Substitutions in a nanobody against Pcc1

An arginine projects from the helical side of this site on Pcc1, a KEOPS complex subunit from Sulfuracidifex metallicus. Beyond it lie a hydrophobic surface and an exposed strand edge. All structures and binding outcomes here are computed, and none has been tested by experiment.

Target sequence: MNAKVNVKLSNIEGKNAELLYGAIRQEEIDKDLVTLELEGNSLSIKICACSYTKTRAILNSYILWLYTILQSLEEVEKNDREITP

Starting nanobody: EVQLQASGGGFVQPGGSLRLSCAASGATFSNSAMGWFRQAPGKEREFVSAIALLKITIHYYADSVKGRFTISRDNSKNTVYLQMNSLRAEDTATYYCAWGGPFSIIDDPKYWGQGTQVTVSS

Predicted structure:
Amino acid sequence: MNAKVNVKLSNIEGKNAELLYGAIRQEEIDKDLVTLELEGNSLSIKICACSYTKTRAILNSYILWLYTILQSLEEVEKNDREITP
Amino acid sequence: EVQLQASGGGFVQPGGSLRLSCAASGATFSNSAMGWFRQAPGKEREFVSAIALLKITIHYYADSVKGRFTISRDNSKNTVYLQMNSLRAEDTATYYCAWGGPFSIIDDPKYWGQGTQVTVSS
């Protein structure tokens, strides 16, 4: 169970990286599985889960929070499910 | 249909560097991702790195390559690059370029390219 993935989110406008960082830390979710670092307008997330599928599920939750701040949740889900070549 | 052309593999000594390239055709890169997986003989294919382009940019790295590999994209082309530094024997594998959704790229990409061999040996 060695699905350790490091994710860097960049080009986050204004104070939204700081807001997401604060919101995720207040949840205290999966402290053994997720490490967060804030660097200016970039947010780094290290996820250590039992599979890449669980890693994706955890990441998706955090990204949906960011997109709720920036744009509709529907748009993010649509793009991932309806990806067209 | 998405077509992916990978290149840049080769033979290198431990500690050396290589840069892989993957050119895509037939795809828009808005709200999508490209990345790299690798497979060594006798092992399952594993995720290496990916870049996804939404309103934000997402860089993904498997923990085993973070700090040594850097994924990037040419803004003017449908091409991604994997700069591989500080190569080790355990990086020896066939590297496959993949295309998919911005989150599903890490475990369920939609299209695959042909592999390119990377061999790290003394």

Numbering is sequential along each chain, not by an antibody scheme. Initially, binder T57, H59, Y61 and D63 form backbone hydrogen bonds with target S10, K8, N6 and K4. CDR2 also reaches target L9 and Y67, while CDR3 lies against target R56 and I63. All substitutions are in the binder, and each design is compared with the parent, the best design so far.

F103K is predicted to weaken binding greatly. In the parent, this CDR3 phenylalanine rests against target I63, whereas the lysine variant cannot be placed reliably. A charged side chain probably suits that hydrophobic helix surface poorly.

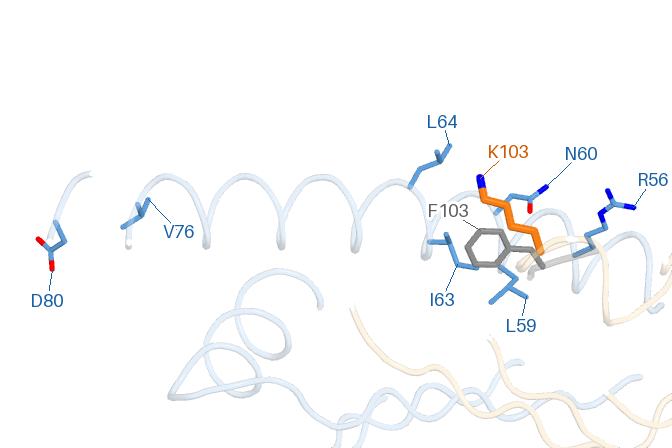
F103K near target N60, I63 and L64, with the old side chain gray, the new one orange and target residues blue. The close-ups each come from a single predicted structure, whose polar contacts are dashed; the discussion ignores those that don't recur across predictions.

With L53T and I56F, both in CDR2, predicted binding is stronger. Position 53 has no stable target contact either way. Binder I56 touches only target L9, but F56 also reaches I12, I63, L66 and L70. Some neighboring contacts lapse, including that of binder I58 with target L9. The ring plausibly helps by spanning strand and helix, though the substitutions are not separated. This design becomes the parent.

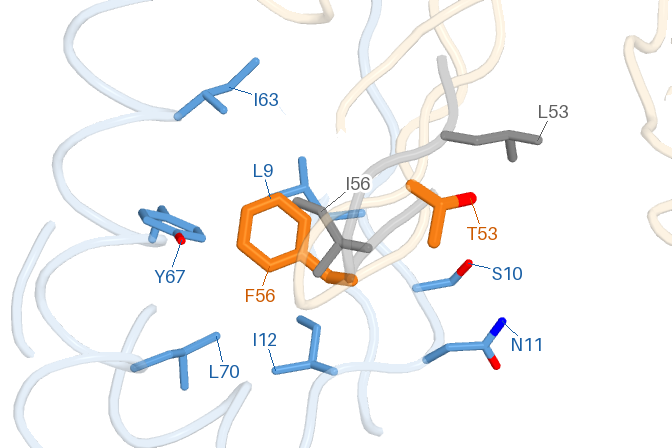
I56F and L53T, with target L9, I12, I63 and L70.

The design with F56M and F103Y is expected to be a weaker binder. Methionine keeps target L9, I12 and L70 but loses I63 and L66. Tyrosine stays against target I63 and L64 but gives up the contact with N60, including a backbone hydrogen bond that F103 makes in this parent. Either loss could matter.

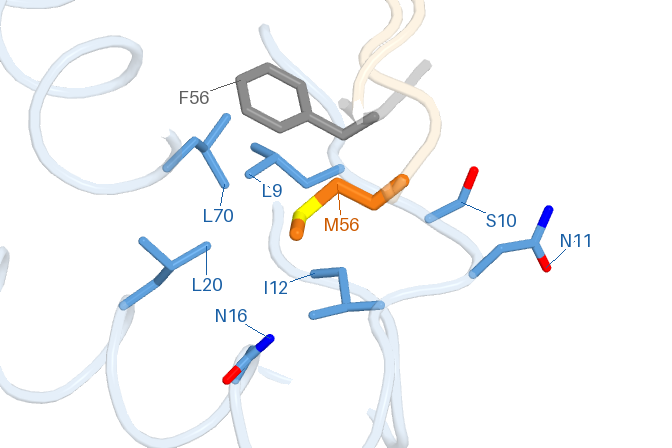
F56M beside target L9, I12 and L70.

F29S with F56P is predicted to destabilize the complex severely, leaving no dependable pose. Binder F29 in CDR1 has no lasting target contact, though it may support its own loop. Proline removes the ring at 56 and may distort the backbone next to the paired strand.

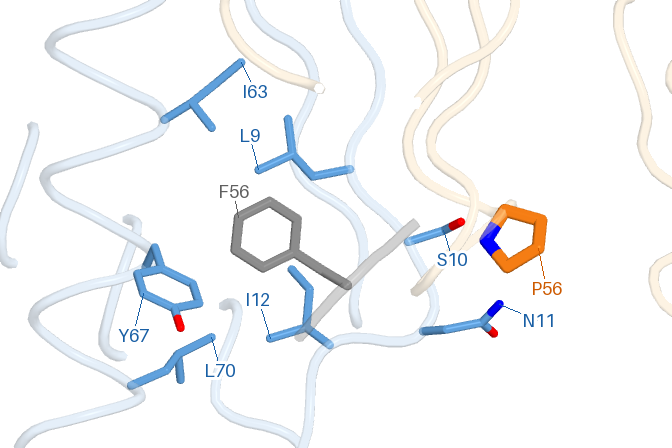
F56P laid onto the parent's pose, near target L9, I12 and L70.

L54Q and I106E make the modelled interaction much weaker. In the parent, CDR2 L54 meets target Y67 and CDR3 I106 meets target L59. Both become polar, which may be costly against these surfaces, but the variant's pose is too uncertain to tell.

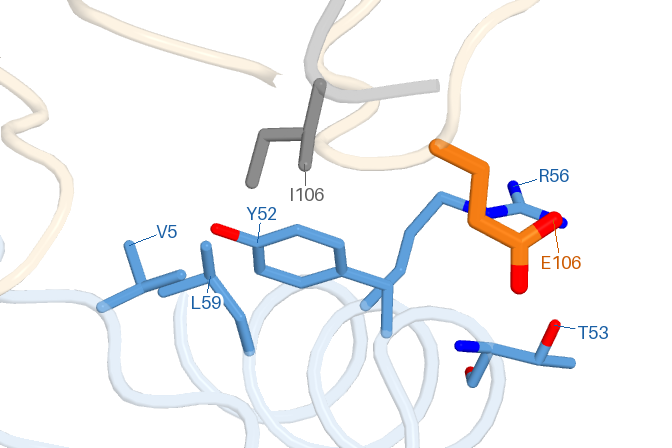
I106E laid onto the parent's pose, near target Y52, R56 and L59.

S104Y is predicted to strengthen binding. The CDR3 serine has no consistent contact in the parent, and the tyrosine just grazes target R56. Aromatic rings can pair well with arginine, although so light a touch only partly explains the gain. The substitution is carried forward.

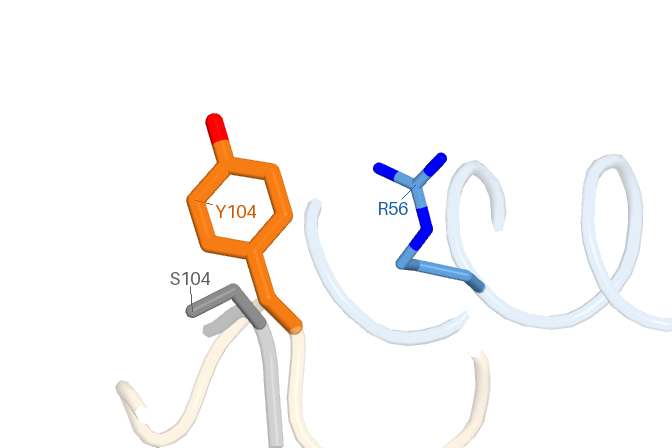
S104Y beside target R56.

After D107H, predicted binding is far weaker. The CDR3 aspartate forms a salt bridge with target R56, and with histidine the model finds no convincing pose. Losing the negative charge opposite the arginine is the likely cause.

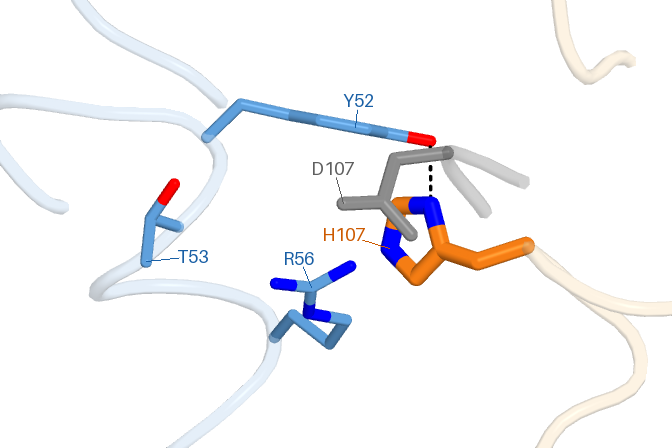
D107H near target Y52, T53 and R56.

F103V together with I106N is expected to give a much weaker binder. Valine loses the hydrogen bond to target N60 and only brushes I63, while asparagine scarcely reaches target R56, which the isoleucine lies against. CDR3 appears to loosen at both points, and a new contact between binder K55 and target E13 does not compensate.

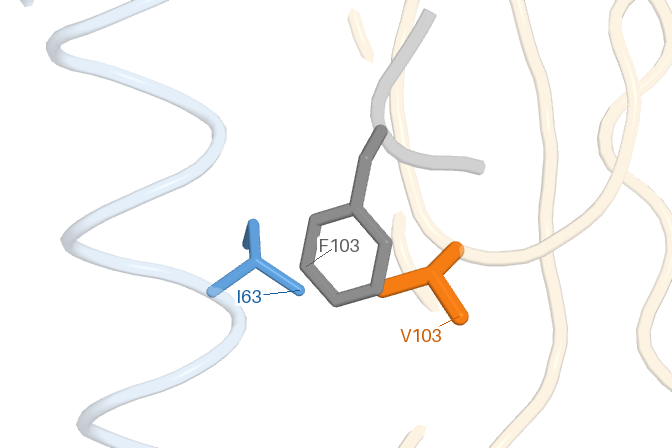
F103V and target I63, with the old binder laid onto the new pose.

Combining F56I and I106L is predicted to weaken binding. Leucine preserves the contact with target R56. Isoleucine at 56 retains target L9 and L70 but loses I12 and L66, making the missing ring the more visible explanation.

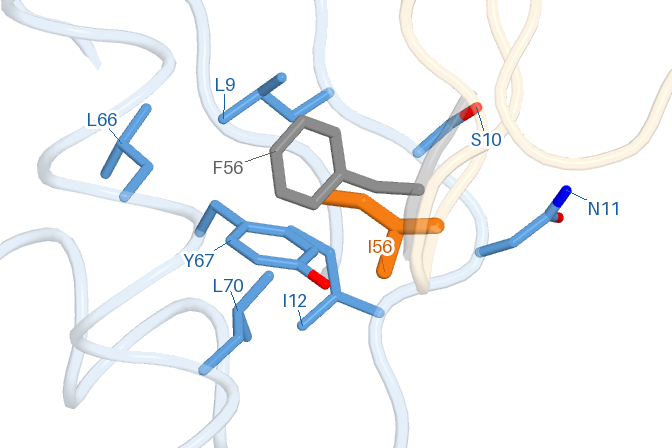
F56I among target L9, I12, L66 and L70.

S32Y in CDR1 and G101S in CDR3 are predicted to stabilize the complex. Neither position holds a target contact before or after. Elsewhere, binder F56 gains target Y67, binder I106 and D107 gain target Y52, and binder Y60 loses target V7 and I63. The loops may settle differently, but direct contacts do not explain the result. Both substitutions join the parent.

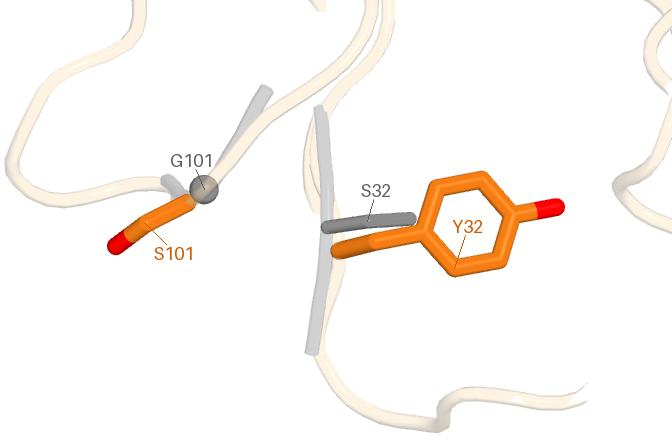
S32Y and G101S, with no target residue close enough to be drawn.

With F56V, the modelled interaction gets much weaker. Valine still touches target L9, I12 and L70, but loses I63, L66 and Y67 on the helix, and binder I58 lets go of target L9. This isolated substitution suggests that hydrophobicity is insufficient here without the reach of the ring.

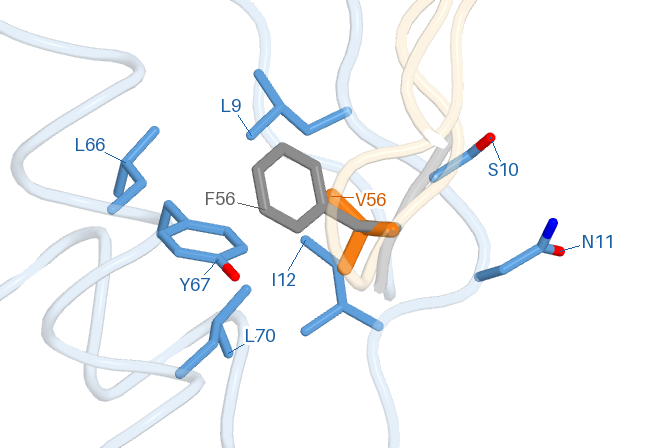
F56V among target L9, I12, L66, Y67 and L70.

For K55R with Y104F, predicted binding is weaker. The CDR2 lysine lies along target Y67 and L70, hydrogen bonds to Q71 and forms a salt bridge with E74. Arginine keeps all this and adds a salt bridge to target E13, while F104, like the tyrosine, rests against target R56. The contacts do not account for the decline.

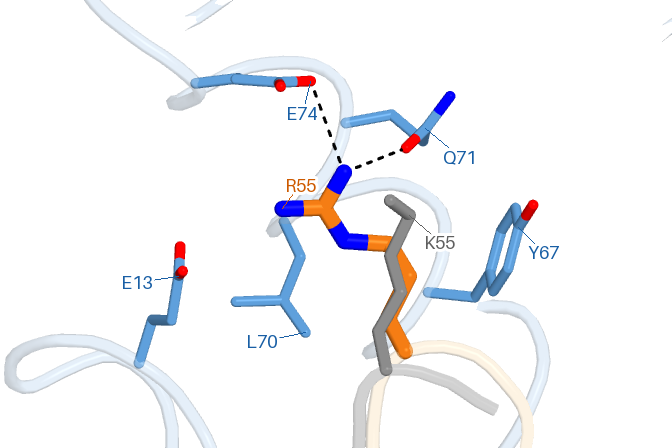
K55R near target E13, Y67, Q71 and E74.

K55G and F56I are predicted to destabilize the complex markedly. Glycine loses the bonds to target Q71 and E74 and keeps only a faint touch on Y67, while isoleucine loses target I63, L66 and Y67. Binder T57 also drops its hydrogen bond to target N11. Gains at framework Y60 and K66 apparently cannot replace the hold of CDR2 on the helix.

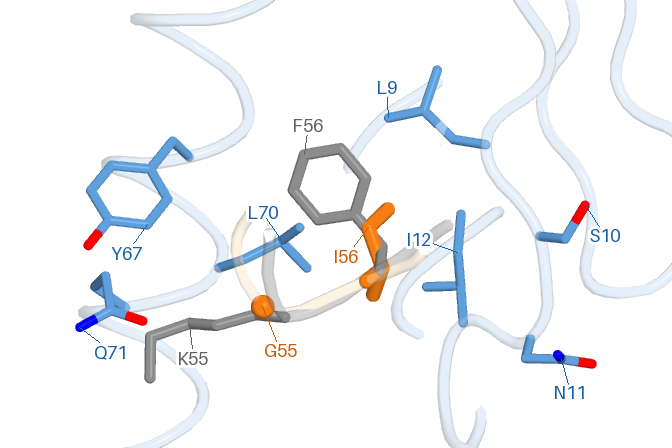
F56I and K55G near target L9, I12, Y67, L70 and Q71.

Pairing K55R with H59I is expected to yield a weaker binder. Isoleucine in CDR2 maintains the backbone hydrogen bond to target K8. Arginine now trades target Q71 and E74 for a salt bridge with E13 and a hydrogen bond to the L70 backbone. Both arginine designs reach E13 without a net predicted benefit, though neither tests K55R alone.

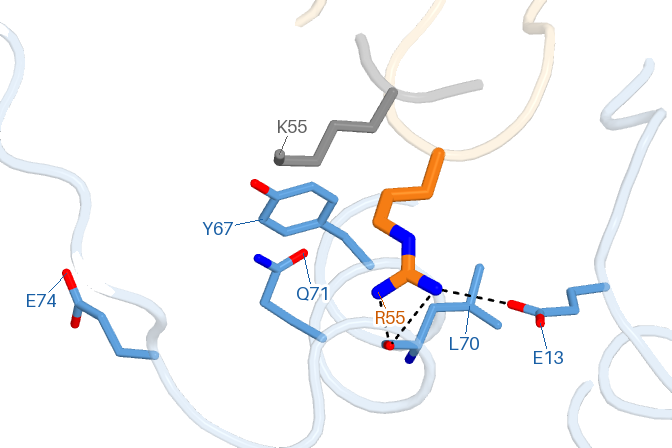
K55R with target E13, L70, Q71 and E74.

I58V with F103W is predicted to weaken binding sharply, and no reliable pose emerges. In the parent, CDR2 I58 touches target L9 and I63, and F103 sits against target N60 and I63. Valine may leave a gap, or tryptophan may crowd the helix.

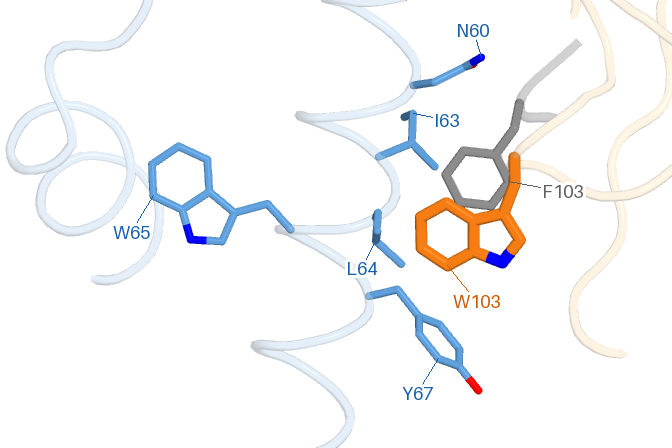
F103W near target N60, I63 and L64.

I58S makes the modelled interaction far weaker, again without a trustworthy pose. Serine is small and polar, so it probably cannot fill the space the isoleucine occupies between target L9 and I63.

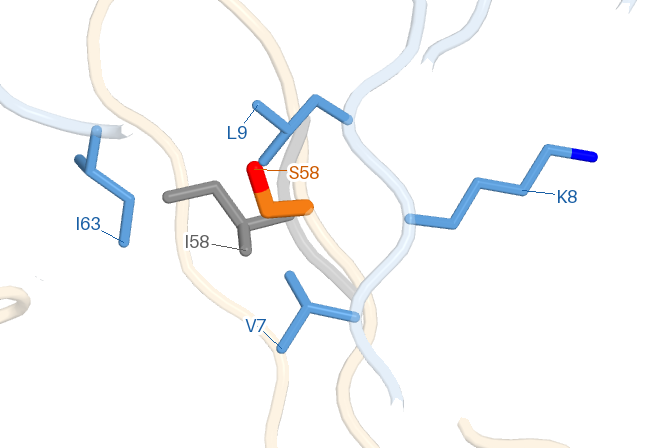
I58S laid onto the parent's pose, near target V7, L9 and I63.

The best design overall carries S32Y, L53T, I56F, G101S and S104Y. It is expected to be a much stronger binder than the start, and its predicted interface is moderately confident.

Final nanobody: EVQLQASGGGFVQPGGSLRLSCAASGATFSNYAMGWFRQAPGKEREFVSAIATLKFTIHYYADSVKGRFTISRDNSKNTVYLQMNSLRAEDTATYYCAWGSPFYIIDDPKYWGQGTQVTVSS

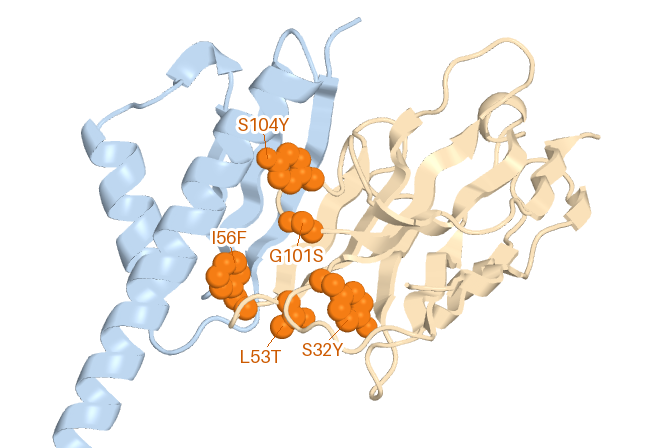
The final complex, with the target pale blue, the binder pale orange and side chains that differ from the start as orange spheres.

The predictions favor a binder that pairs with the target's strand edge through the backbone at 57, 59, 61 and 63, and covers the adjoining hydrophobic surface. That surface is best served by phenylalanine at binder 56, reaching from target L9 and I12 to the helix, with isoleucine at 58 and phenylalanine at 103 against target I63. Around target R56, the favored binder residues are aspartate at 107 for the salt bridge, tyrosine at 104 and isoleucine at 106. Lysine at binder 55 suits target Q71 and E74, although the evidence for 55 and 106 comes only from paired substitutions.

The predictions argue against smaller side chains at binder 56, serine at 58, lysine at 103 and loss of the acid at 107. Even conservative replacements at these hydrophobic positions appear only in designs with weaker predicted binding, and an extra salt bridge to target E13 is no assurance of a gain.